# Fitting a minibinder to a greasy, charged patch of TnpV

This site on TnpV, a protein from Bacillota, mixes greasy side chains with charged ones on a largely helical surface. A binder must cover the former without stranding the latter away from water or a partner.

The target sequence, possibly a single domain: MRLNRYGKLAKRYLEEYKPFKFSRLVMDGSIMDYLLDFENHLKGYANLVEIELKEKYPAPADKDSFIEQVRYLNMIQEMVDEFVMEEVKLV

The starting 91-residue minibinder: MTRAERELRAEARRYIEFLESILAIFRAGDAPEVLAEYDEDQIRNMKRARREFVEEREAYRRGDPGFLAVYTEEELERLDYYHEELAKYFA

Modelled complex:
């Protein structure tokens, strides 16, 4: 499978909530190209959201604290994922 | 009408036209040869789409429009016809 995590989420959403669109794309042979293009959109969207979130929520001051830096990056990623999950609905 | 609503209406129109075009291809051509152009995943997907449409259509008649809310009554009657006629080829 060539889809990344976001592309797989988009495929599942399309299958569950837009079954007739999914069917049309499968039947005309364009489903993988469509999902790869949408996945690229999600990747670009996620990158922009991450940049904005890091500006709003700066990293911990202690650059040598492995634990604080990991917790920070996980927090940012969780917030990015929330925005991406809403964007997936546009597939 | 919002952008999201316009996109849903455009996809609804595309789906109707898509089914109409496939049925026309089967009726104009040699049906076994036309069917041979679809792989197993496409055939399975067409059968699934019909099953989902029939289920949604029954719910619609009970007052729960679900995925079918975007279609007019006339469009739903066309989809009834197209799905049943295509089922004869994808059986």

All structures and binding effects here are computed, not measured. Each variant is built on and compared with the parent, the best design so far. Changes always refer to the binder.

## 1. R14A + Q42A

Problem: What happens when long polar side chains in helices 1 and 3 become alanine?

Solution: Predicted binding is greatly reduced. A14 removes a like charge beside target R24, but A42 loses glutamine's hydrogen bonds to the backbone of target V26 and M27. Binder F90 also leaves that methionine. These losses may outweigh any relief from repulsion.

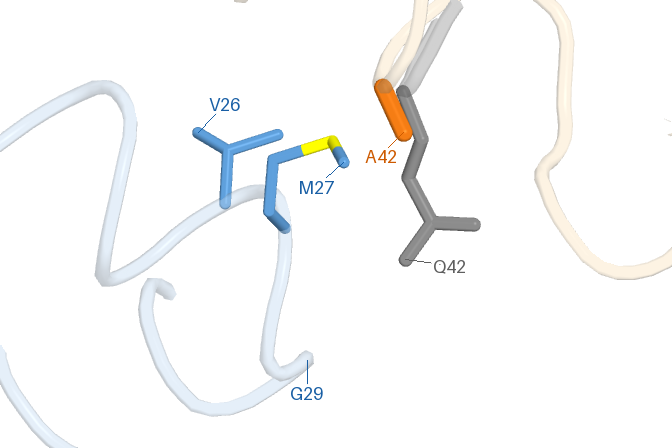
Q42A near target V26, M27 and G29, with the old side chain gray, the new one orange and the target blue. Throughout, dashed lines are the polar contacts of just the one model drawn; the description keeps to bonds found in a majority of the models.

## 2. E11A + F53G + F90R

Problem: How does the binder respond to replacing an acid and two phenylalanines?

Solution: The predicted effect is strongly negative, with no reliable docking. In the parent, E11 forms a salt bridge with target R24, while F53 and F90 cover target F20 and M27. Any of these supports could matter.

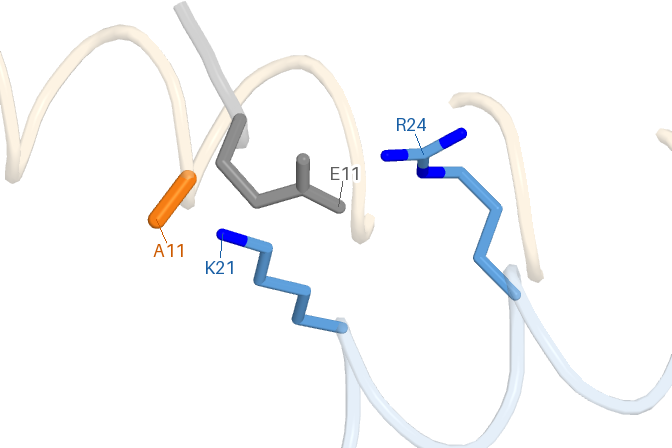
E11A overlaid on the parent's pose, near target K21 and R24.

## 3. I22T + F53M + F67Y

Problem: What comes of adding hydroxyls and exchanging a ring for methionine?

Solution: This is a much poorer predicted binder, and its placement is uncertain. The parent's F53 lies against target F20, and its loop residue F67 against target Y17 and P19. I22 has no steady target contact, so threonine might act through the binder's fold.

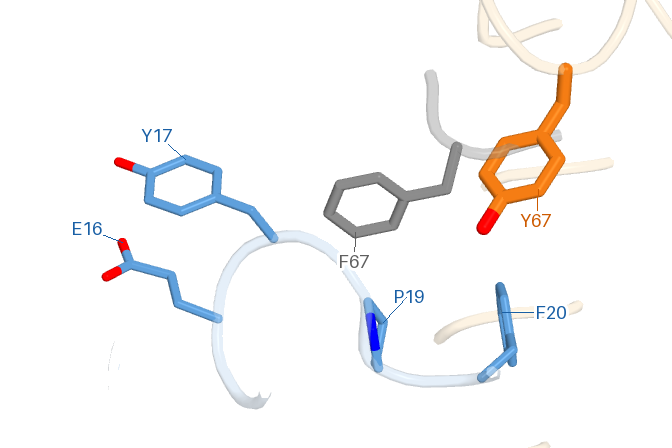
F67Y overlaid on the parent's pose, near target Y17, P19 and F20.

## 4. E11D + E52T

Problem: What does shortening two glutamates do?

Solution: Predicted binding is improved, and this variant becomes the parent. D11 keeps the salt bridge to target R24 and adds one to K21. In helix 3, T52 rests on target P19 and F20, which glutamate only grazed, and plausibly suits that nonpolar surface better. Either change could be responsible.

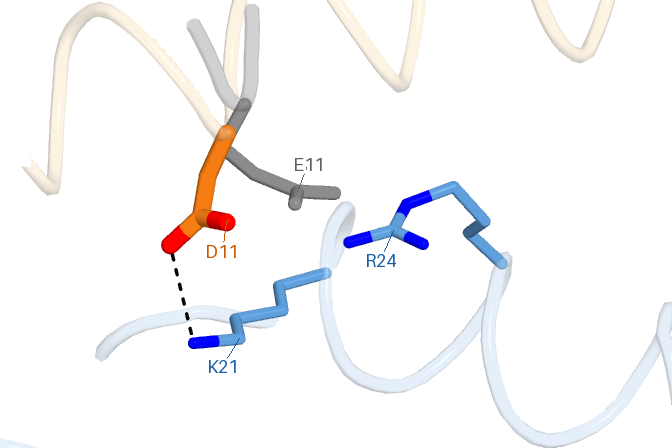
E11D beside target K21 and R24.

## 5. N45F + A49S + F90I

Problem: How does moving aromatic bulk from helix 4 to helix 3, near a new serine, turn out?

Solution: The predicted effect is negative. F45 reaches target F22 but gives up asparagine's hydrogen bonds to target S23. S49 makes only glancing contact, and I90 loses hold of target M27. Binder D11 also loses its bridge to target R24, so the damage may be spread out.

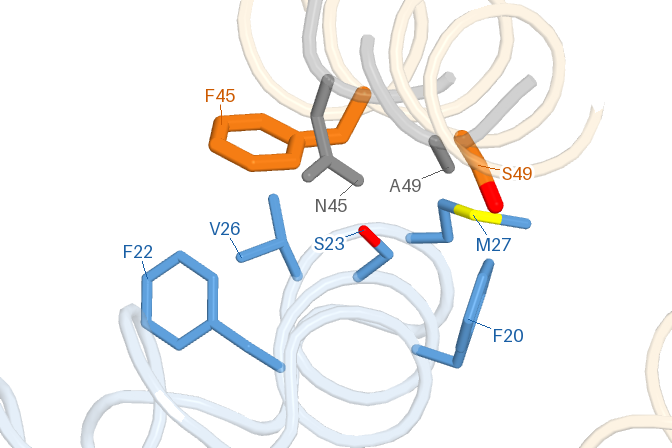
N45F + A49S near target F20, F22, S23, V26 and M27.

## 6. Q42K + F67L

Problem: What follows from lysine in helix 3 and leucine in the loop?

Solution: Predicted binding is essentially unchanged, so the parent stays. L67 covers target Y17 and P19 as phenylalanine did. K42 still touches target M27 but lacks the backbone hydrogen bonds. Either those are dispensable here or something compensates.

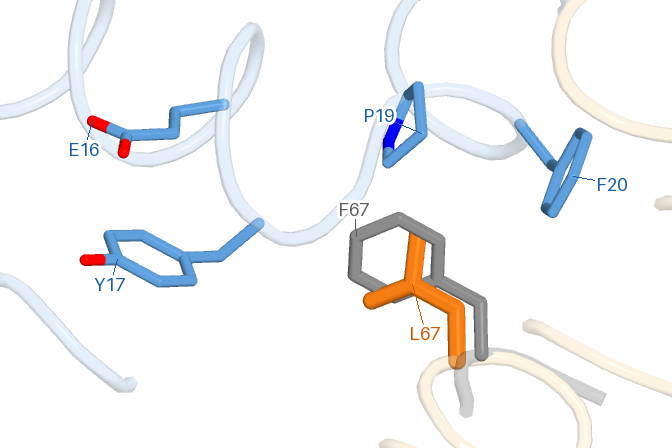
F67L near target Y17, P19 and F20.

## 7. L8D + M46F + F67L

Problem: How does the loop leucine fare with a new acid and a new ring?

Solution: The variant is a better predicted binder and takes over as parent. In helix 1, D8 turns simple packing against target K18 into a salt bridge. F46 replaces methionine against target M27, and L67 now covers target P19 and F20. Charge pairing and fit may both help, despite binder N45 losing its hydrogen bonds to target S23.

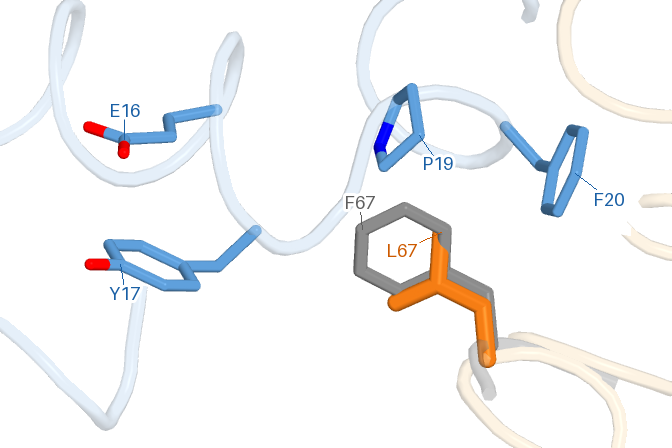
F67L alongside target Y17, P19 and F20.

## 8. Y15M + F18Y

Problem: What happens when helix 1 loses one ring and gains a hydroxyl on another?

Solution: Predicted binding drops sharply. M15 keeps tyrosine's contact with target F20 and adds R24, while Y18 touches target R24, M27 and D28 just as phenylalanine did. The contacts do not explain the drop.

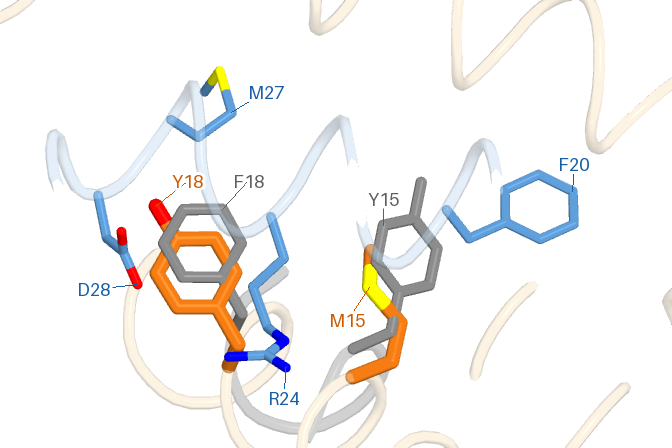
Y15M + F18Y near target F20, R24, M27 and D28.

## 9. D11S + L67S + Y71K

Problem: What do two serines and a loop lysine bring?

Solution: They make a far poorer predicted binder. S11 forfeits the salt bridges to target K21 and R24, and S67 leaves target P19 and F20. K71 meets F20 more closely than tyrosine did, but binder T52 and L68 come away from it. Both charge pairing and nonpolar cover appear to suffer.

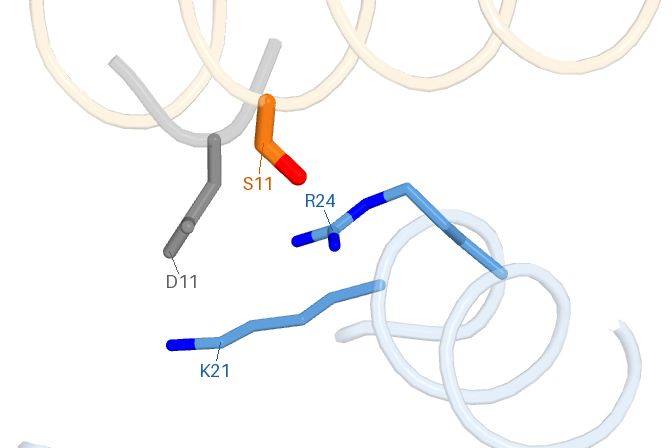
D11S beside target K21 and R24.

## 10. Q42Y + F53Y

Problem: How do two tyrosines in helix 3 behave?

Solution: Predicted binding is reduced. Y53 stays on target F20. Y42 touches target V26 but loses M27 and the backbone hydrogen bonds. Binder F90 loses that methionine too, suggesting poorer cover at this end of the site.

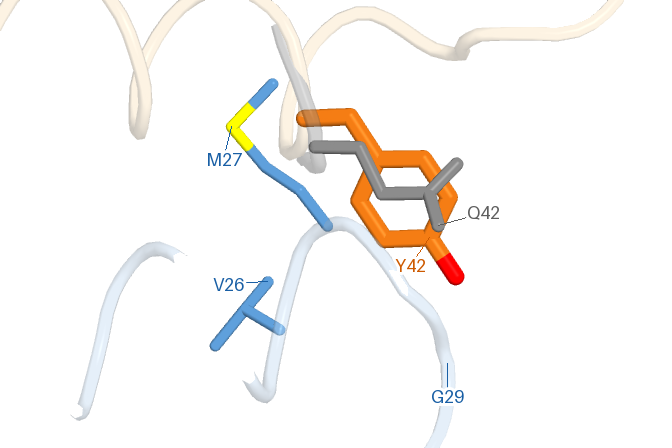
Q42Y near target V26, M27 and G29.

## 11. A49V + L67Q

Problem: What if helix 3 gets greasier and the loop more polar?

Solution: The predicted effect is negative. V49 packs against target F20 and S23, which alanine only brushed, but binder T52 loses F20. Q67 keeps leucine's contacts with target P19 and F20, though an amide may suit them less well.

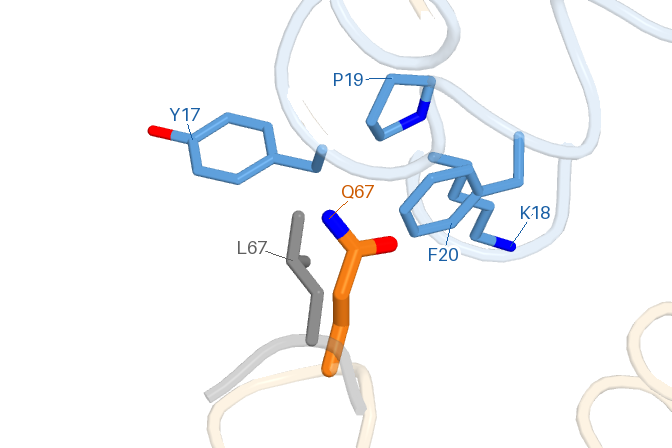
L67Q near target Y17, P19 and F20.

## 12. Y15M + Q42L

Problem: How does methionine at 15 combine with leucine at 42?

Solution: Predicted binding is much reduced. M15 again spans target F20 and R24. L42 retains target V26, but its side chain cannot hydrogen-bond, and both it and binder F90 lose target M27. Restored hydrogen bonds from binder N45 to target S23 apparently cannot compensate.

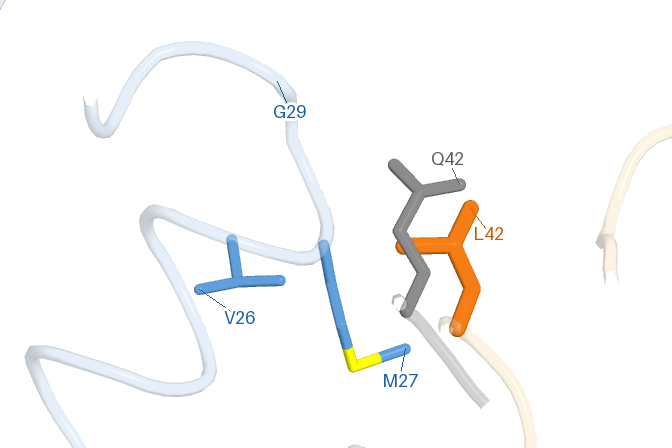
Q42L near target V26, M27 and G29.

## 13. D11N + R14K

Problem: What happens when an acid becomes an amide and arginine becomes lysine?

Solution: The predicted effect is about neutral, and the parent stays. N11 trades the salt bridges for a hydrogen bond to target R24 and still packs against target K21. K14 keeps a positive charge beside R24. A well-placed polar group may be enough at 11.

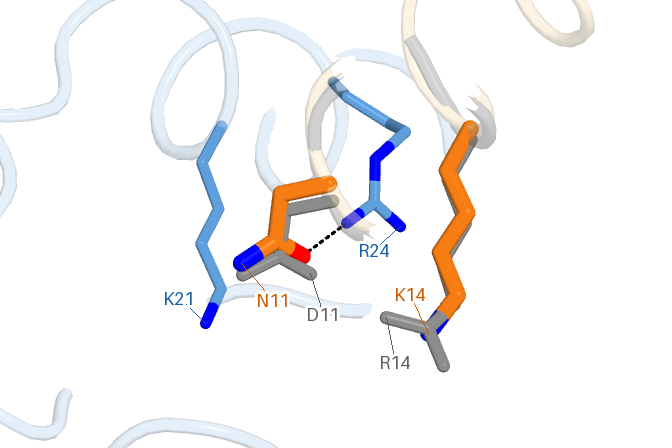
D11N + R14K beside target K21 and R24.

## 14. Y15L + A49I + L67I

Problem: How do three branched hydrocarbon side chains fare?

Solution: This is a far poorer predicted binder, without a dependable pose. In the parent, Y15, A49 and L67 all border target F20. The replacements are all greasy, so shape may matter as well as hydrophobicity.

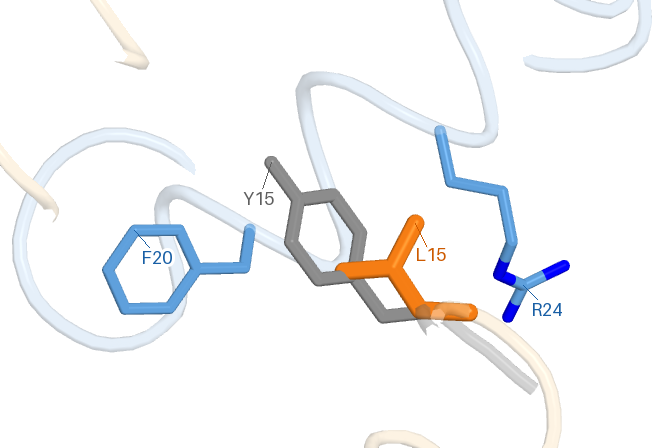
Y15L overlaid on the parent's pose, near target F20 and R24.

## 15. F46D + F53Y + L68Y

Problem: What results from putting polar groups on three nonpolar positions?

Solution: Predicted binding falls steeply, and no convincing complex emerges. The parent's F46 covers target M27, while F53 and L68 cover target F20. Burying an acid against methionine would be costly, though the tyrosines may share the blame.

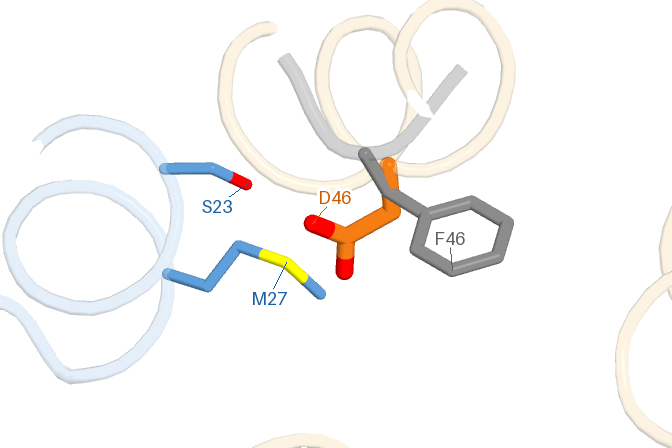
F46D overlaid on the parent's pose, near target S23 and M27.

## 16. D11E + Q42Y

Problem: How does the original glutamate pair with tyrosine at 42?

Solution: The result is a poorer predicted binder. E11 bridges to target R24 but no longer K21. Y42 touches target M27 without glutamine's hydrogen bonds, and binder F90 again loses that methionine. Either end of the interface could account for this.

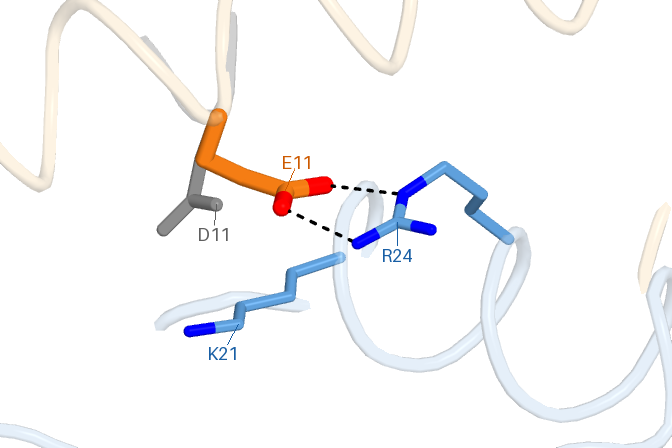
D11E beside target K21 and R24.

## 17. A4W + Q42Y

Problem: What does tryptophan near the start of helix 1 do alongside that tyrosine?

Solution: The predicted effect is strongly negative. A4 only skimmed target L90, whereas W4 packs on target F38 and H41, and the binder shifts. D8 gains a bridge to target K21, but D11 loses its salt bridges, and Y42 again lacks backbone hydrogen bonds. The large ring may draw the binder out of register.

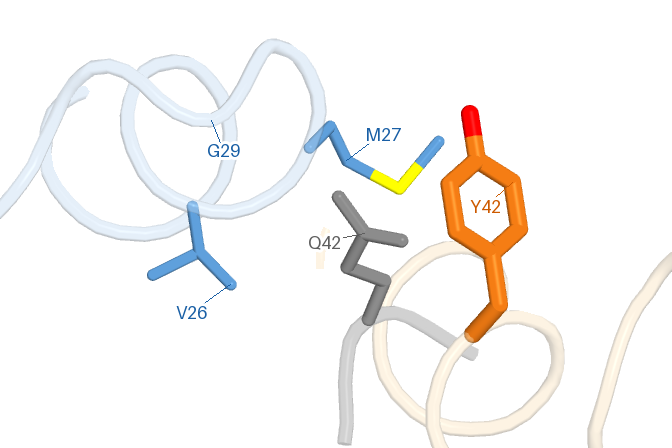
Q42Y alongside target V26, M27 and G29.

## What the target wants

The best design is variant 7, carrying L8D + E11D + M46F + E52T + F67L. It is a far better predicted binder than the start, with a confidently modelled interface.

Its sequence: MTRAEREDRADARRYIEFLESILAIFRAGDAPEVLAEYDEDQIRNFKRARRTFVEEREAYRRGDPGLLAVYTEEELERLDYYHEELAKYFA

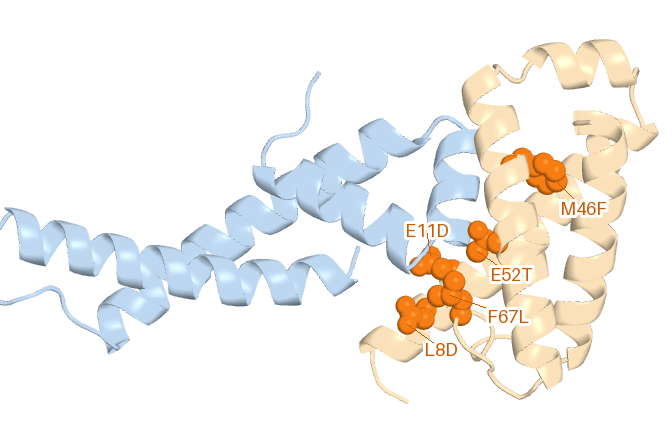
The final complex, with the target pale blue, the binder pale orange and side chains differing from the start as orange spheres.

No change was tested alone, so these preferences are inferences. The predictions favor short acids at binder 8 and 11, facing target K18, K21 and R24, although asparagine at 11 is tolerated alongside K14.

They also favor close, largely nonpolar cover: binder Y15, T52, F53, L67 and L68 around target F20, and binder F18, F46 and F90 around target M27. Glutamine at 42 adds hydrogen bonds to the target backbone, and only lysine replaced it without a predicted loss.

The modelling argues against replacing binder Y15 or F53, placing alanine, leucine or tyrosine at 42, making 46 or 67 polar, and adding bulk at 4 or 49.